# Interface mutations in a minibinder against a PilZ domain-containing protein

The target was a PilZ domain-containing protein from Desulfovibrionaceae.

Target sequence: MALLEYRNCPRCGHSTWQEFTPLADADSSYWRCRDCGDRRAAKRVRIEETALLHRGRLQTATSCADVLIRDLSRDGARLCLDEDMPVALAVDQTVAFNPQLQPFGELAQYIPSVVRWIKGQEFGLLFTRPLAISSGDIRRIVKN

Starting binder sequence: SDEERQEEDDQILKHNIGAARRMMQHVQSGESKISEKEREFSKEQFAEMKEFAKKSKDPLLKEMWSALEEYYNEFMAQ

This is the structural model for those sequences.
Amino acid sequence: MALLEYRNCPRCGHSTWQEFTPLADADSSYWRCRDCGDRRAAKRVRIEETALLHRGRLQTATSCADVLIRDLSRDGARLCLDEDMPVALAVDQTVAFNPQLQPFGELAQYIPSVVRWIKGQEFGLLFTRPLAISSGDIRRIVKN
Amino acid sequence: SDEERQEEDDQILKHNIGAARRMMQHVQSGESKISEKEREFSKEQFAEMKEFAKKSKDPLLKEMWSALEEYYNEFMAQ
């Protein structure tokens, strides 16, 4: 099954289906707009896009939302909901969280998580299993 | 291994469920219009996603699929 996205195509000027083409050289992998054929480099997380405001994605059974990453460790994350797209969350709810901090690897995949606490628009996740990536590598990715 | 392949398939399906939900929301809100070609592509992808959802053993993913399928049926009935 091909990896898909529905988002704005700069060439078309509106949202279209986009299909990912993986290549053996990961840097040559690309997204293709299904409408116009325009190719864009594989999504690479730009670390210079300040870690305090970096966006991940949160999925529940019924919702998909962007979230701001306030803190990230091997065991969990502190996240903030966007006020413009509220998602109903409950403590102990099972969710999936994708940090979107790498082009590949654990920080580019949906991590099974449980909501541990909620305080206003902020909430904490505990990952069901600690990440294999080291704390040092996480700090390097987030800091840069 | 078969477990690693299944996990990869589950990750792709989770991502594609989100993309399909975004597509339907954008079309219903009037933010987007989809072409007949895109509509046919969506139908093909939805059928493939259904088959992958049947194979998954991830309970959250199956719930996400069930919710998406309900939304899609309403969307296509319009």

All structures and binding effects described here were computed, and none was measured.

## 1. His15→Asn

His15→Asn, in the binder's first helix, was predicted to boost binding and became the incumbent. Asparagine kept histidine's packing against target Leu3 and its hydrogen bond to the Leu4 backbone, but lost a bond to Glu5. New contacts with target Leu52 and, through binder Arg21 and Gln25, with target Gln100 may have compensated.

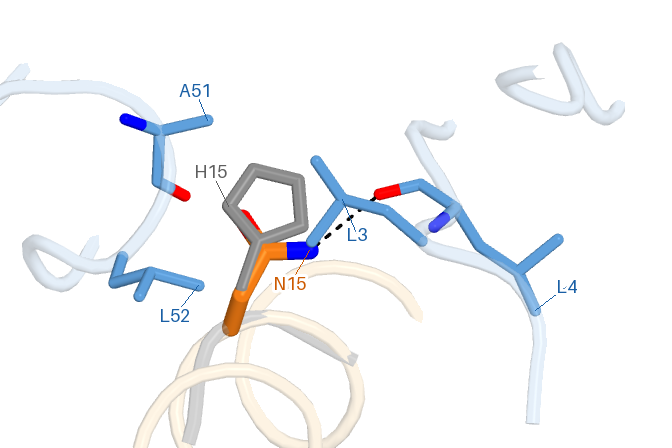
His15→Asn near target Leu3, Leu4 and Leu52 (blue), with the old side chain (gray) overlaid on the pose of the new (orange). Only one of the repeated predictions is pictured each time, with dashes for its possible hydrogen bonds; some don't hold up in repeat predictions, and the text doesn't count them.

## 2. Phe41→Val

With Phe41→Val, the design underperformed badly in silico. Phenylalanine in helix 2 had rested against target Leu4, Trp17 and Arg34, whereas the variant could not be placed reliably. Valine was probably too small to cover this patch.

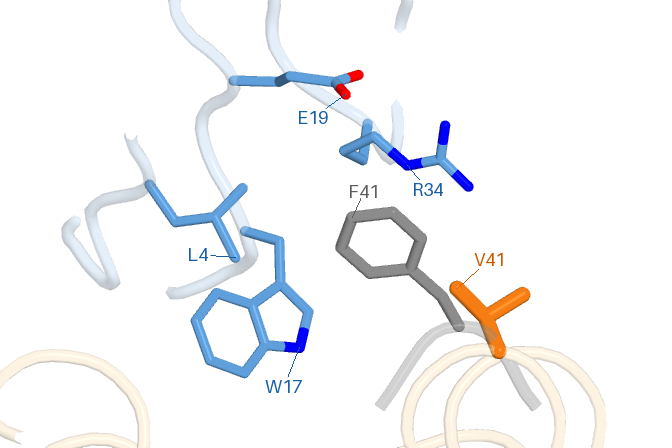
Phe41→Val overlaid on the earlier pose, beside target Leu4, Trp17 and Arg34.

## 3. Lys14→Met

Lys14→Met made the modelled interaction much stronger and was carried forward. Lysine had contacted target His54 and the Lys143 backbone. In a shifted pose, methionine lay against target Ala96 and Tyr110, a surface that plausibly preferred an uncharged, hydrophobic partner. The backbones of binder Met14 and Gly18 hydrogen-bonded to target Gln59, and binder Gln11 engaged target Tyr110.

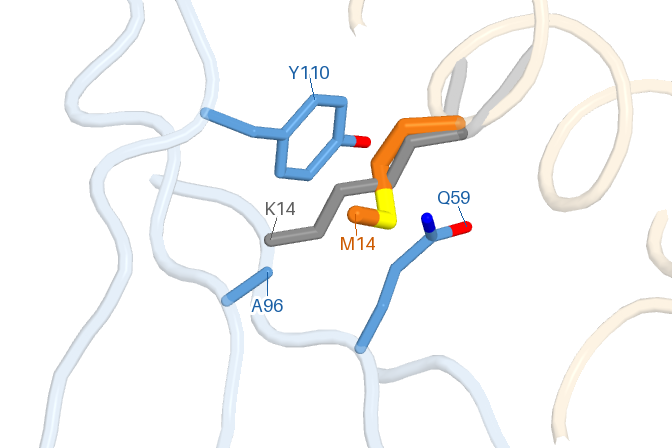
Lys14→Met beside target Gln59, Ala96 and Tyr110, with the old binder overlaid on the new pose.

## 4. Asn15→Lys/Ala67→Leu

Asn15→Lys/Ala67→Leu was less likely to bind than the incumbent, by the model. Lysine reached target Ala108, Gln109 and Tyr110 but gave up the bond to the Leu4 backbone. In helix 3, leucine touched target Ala61 where alanine had touched Thr62. Either mutation could have been responsible.

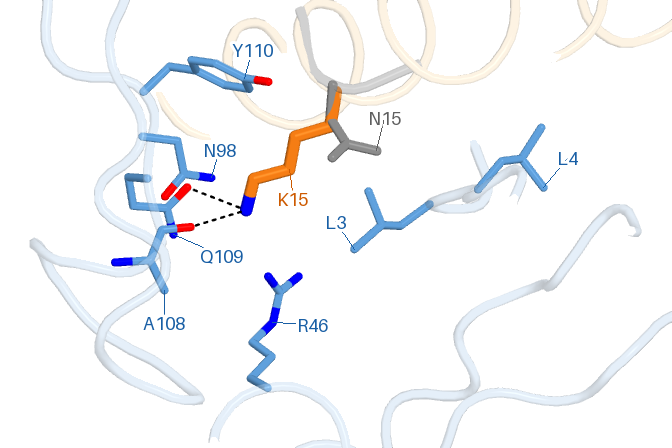
Asn15→Lys among target Leu3, Leu4, Ala108, Gln109 and Tyr110.

## 5. Glu48→Ala

Glu48→Ala was predicted to diminish binding sharply. Both residues, in helix 2, contacted target Met1, although binder Ser32 lost its contact with target Tyr6. Alanine may have covered Met1 less fully, but the contacts did not explain so large an effect.

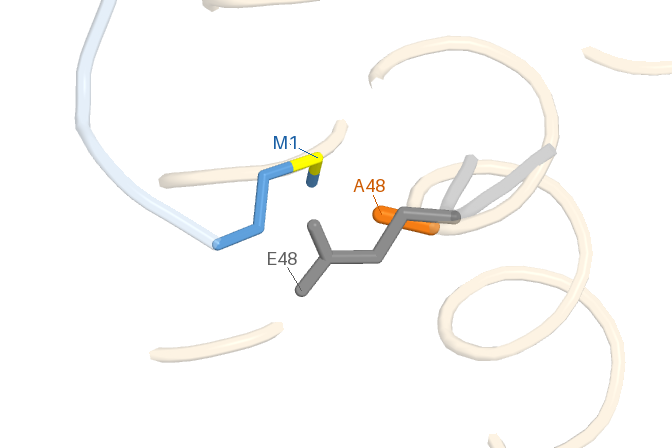
Glu48→Ala next to target Met1.

## 6. Gly18→Gln

The modelled interaction became much weaker with Gly18→Gln. Glutamine met target Arg57 and Cys64 and hydrogen-bonded to Tyr110, but glycine's backbone bond to target Gln59 disappeared. Having no side chain here probably let helix 1 approach more closely.

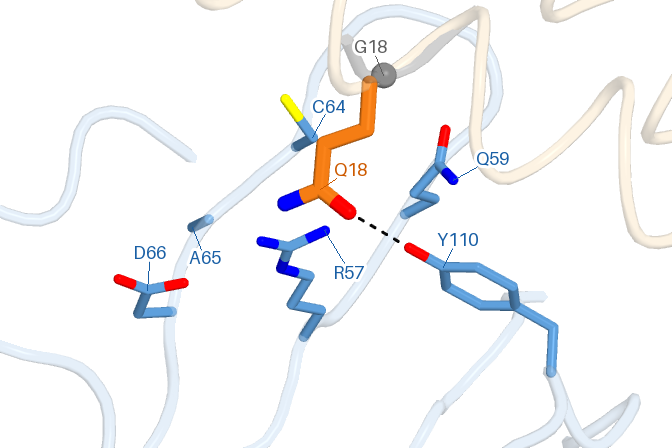
Gly18→Gln among target Arg57, Gln59, Cys64 and Tyr110.

## 7. Leu60→Arg

Leu60→Arg underperformed the incumbent by a wide margin in silico. Leucine in helix 3 had sat against target Ala61, Thr94 and Val95, and no dependable pose emerged with arginine. A long, charged side chain was presumably ill suited to this uncharged patch.

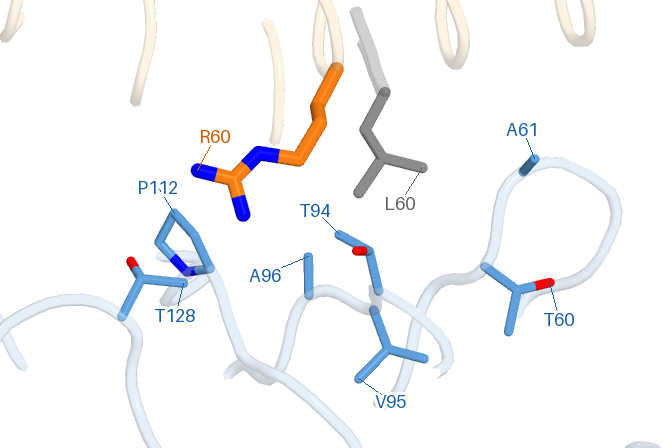
Leu60→Arg near target Ala61, Thr94 and Val95.

## 8. Asn15→Leu/Asn16→Ile

By the model, Asn15→Leu/Asn16→Ile was far less likely to bind. Both asparagines had hydrogen-bonded to the target backbone, the first at Leu4 and the second at Ala2 and Leu4. Aliphatic side chains cannot form such bonds, which may explain why the variant's placement was uncertain, though neither mutation was tested alone.

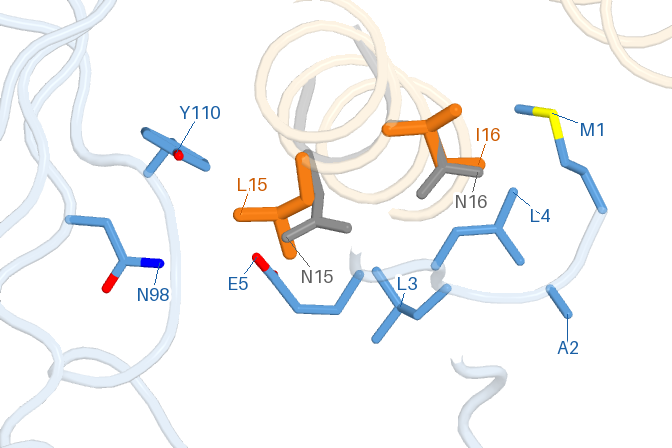
Asn15→Leu/Asn16→Ile overlaid on the earlier pose, along target Ala2, Leu3 and Leu4.

## 9. Ile12→Asn/Phe41→Val

Ile12→Asn/Phe41→Val greatly weakened the modelled interaction. Asparagine stayed against target Leu3 but exchanged packing on Met1 for a bond to its backbone. Valine only grazed target Trp17 and lost Leu4 and Arg34. Given design 2, the valine alone could have accounted for the decline.

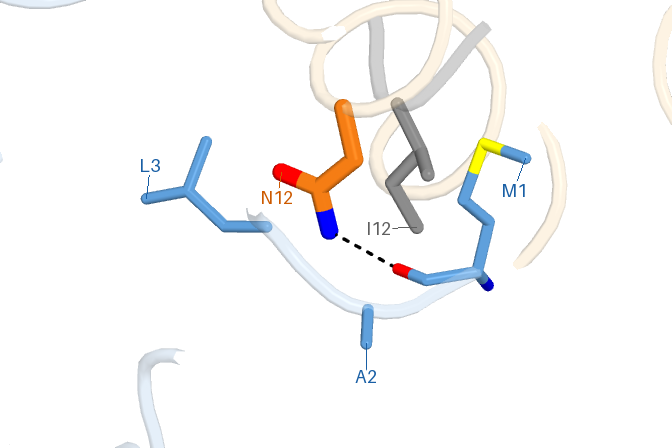
Ile12→Asn beside target Met1, Ala2 and Leu3.

## 10. Arg22→Trp

Predicted binding fell steeply with Arg22→Trp. Arginine in helix 1 had formed a salt bridge with target Glu5, despite the nearby positive charge of target Arg57. Tryptophan spread across target Tyr6, Arg57 and Cys64 through Asp66. This broader packing apparently could not make up for the missing salt bridge and contacts lost elsewhere.

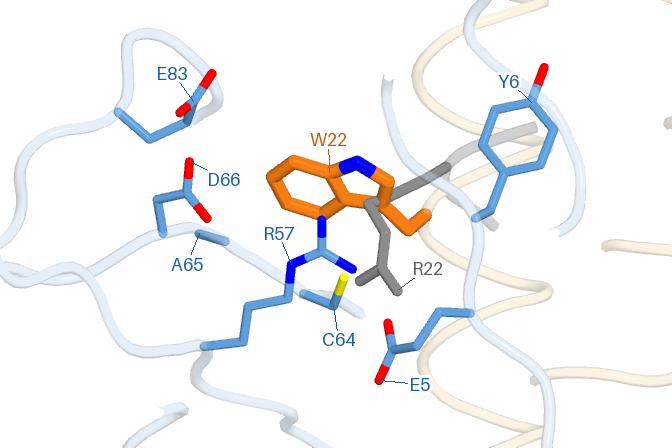
Arg22→Trp among target Glu5, Tyr6, Arg57 and Cys64.

## 11. Gly18→Glu/Gln45→Arg

Gly18→Glu/Gln45→Arg markedly underperformed in silico. Glutamate gained a salt bridge with target Arg57, but the backbone bond to target Gln59 again vanished. Arginine in helix 2 kept glutamine's contact with target Leu4. The resemblance to design 6 suggested crowding at binder position 18, without excluding a cost from the arginine.

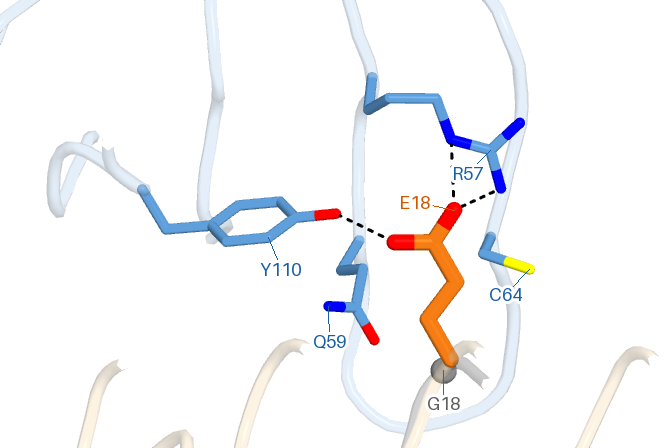
Gly18→Glu with target Arg57, Gln59, Cys64 and Tyr110.

## 12. Arg21→Gln/Met23→Ser

Arg21→Gln/Met23→Ser left the design much less likely to bind, by the model. Arginine had lain along target Thr62, Ser63 and Cys64, bonding to the Thr62 backbone, while methionine had covered target Tyr6 and Trp17. The variant had no reliable pose. Shortening either helix 1 side chain might have removed needed support.

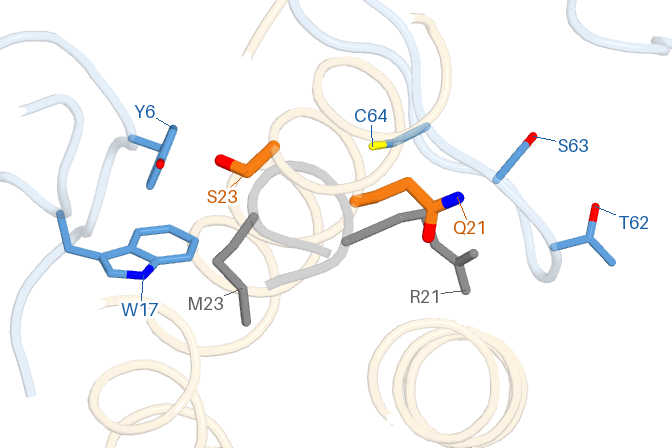
Arg21→Gln/Met23→Ser near target Tyr6, Trp17, Thr62, Ser63 and Cys64.

## 13. Asn15→His/Tyr71→Gln

Asn15→His/Tyr71→Gln outperformed the incumbent in silico and replaced it. The restored histidine touched target Leu3 and Tyr110 and bonded to the backbone of Ala108 instead of Leu4. In helix 3, where tyrosine had made no consistent contact, glutamine bonded to the target Thr62 backbone. Binder Arg21 gave up its own bond there and gained others to target Gln59, Thr60 and Ala61. This network may have helped, but neither mutation could be credited separately.

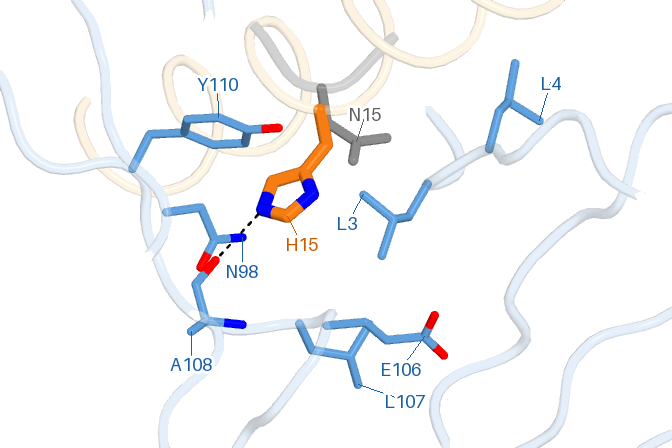
Asn15→His among target Leu3, Leu4, Ala108 and Tyr110.

## 14. Met14→Lys/Glu38→Asp

Met14→Lys/Glu38→Asp was predicted to diminish binding greatly. Lysine kept none of methionine's contacts with target Gln59, Ala96 and Tyr110. Aspartate in helix 2 added a bond to target Thr16 while remaining near Trp17 and the like-charged Asp35. Design 3 pointed to the loss of methionine as the likelier cause, although the aspartate was never tested alone.

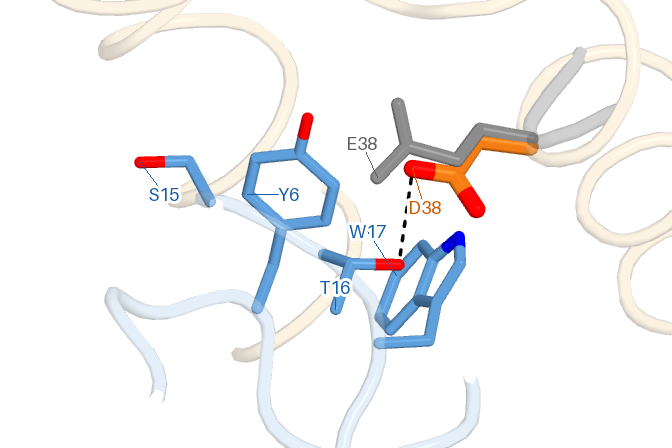
Glu38→Asp near target Thr16 and Trp17, with the old binder overlaid on the new pose.

## 15. Ile12→Asp

With Ile12→Asp, the modelled interaction grew weaker. Isoleucine had contacted both Met1 and Leu3 of the target, whereas aspartate retained only Leu3. A carboxylate was probably a poor match for these hydrophobic side chains.

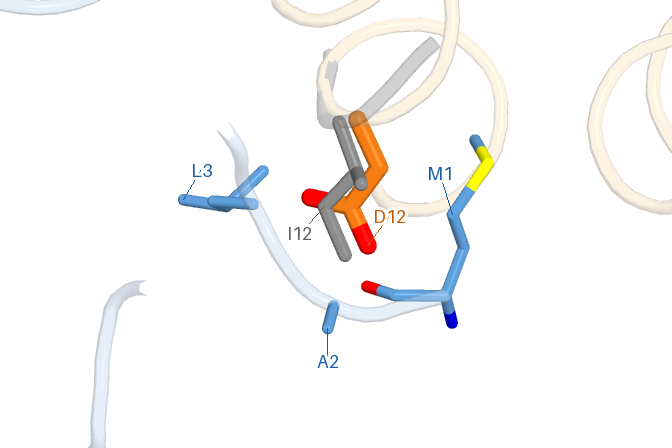
Ile12→Asp beside target Met1, Ala2 and Leu3.

## 16. Gln11→Asn/Glu63→Gln

Gln11→Asn/Glu63→Gln underperformed in silico. The shorter asparagine kept contact with target Gln109 and the bond to the Tyr110 backbone, but no longer packed against Tyr110. In helix 3, glutamine only brushed target Ala61, on which glutamate had rested. Either loss could have mattered.

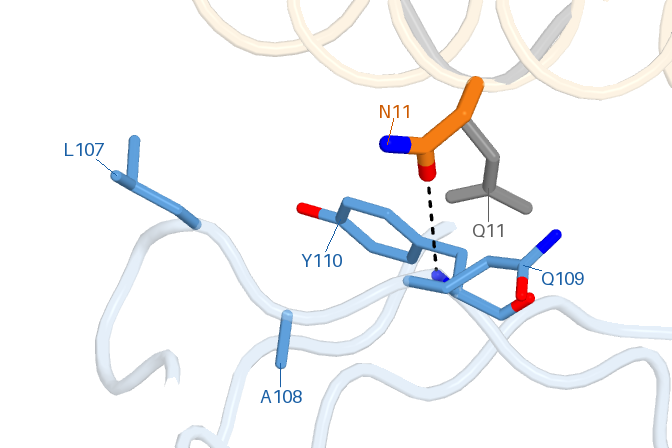
Gln11→Asn near target Gln109 and Tyr110.

## What the predictions favored

Design 13 was the best overall and far outperformed the start in silico. Because binder position 15 had returned to histidine, its net mutations were Lys14→Met/Tyr71→Gln.

Final binder sequence: SDEERQEEDDQILMHNIGAARRMMQHVQSGESKISEKEREFSKEQFAEMKEFAKKSKDPLLKEMWSALEEQYNEFMAQ

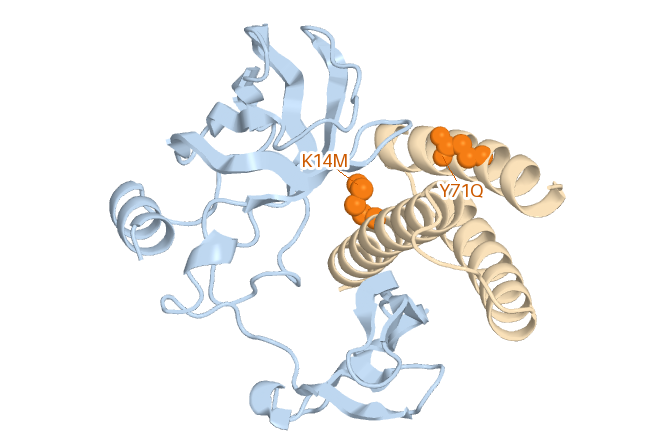
The final complex, with the target pale blue, the binder pale orange and side chains differing from the start as orange spheres.

Helix 1 carried most of the modelled interface. There the predictions favored hydrophobic side chains at position 14, against target Ala96 and Tyr110, and at 12, against target Met1 and Leu3. They also favored glycine at 18, close to target Gln59, and arginine at 22, paired with target Glu5. The other helices were best served by an aromatic ring at 41 against target Trp17, leucine at 60 near target Val95 and, for less evident reasons, glutamate at 48.

Paired mutations gave more tentative support to hydrogen-bonding side chains at binder positions 11, 15, 16, 21 and 71, all directed at the target backbone, and to methionine at 23. The predictions disfavored charge at 12, 14 or 60, smaller side chains at 41 or 48, and added bulk at 18 or 22, even when it brought new contacts.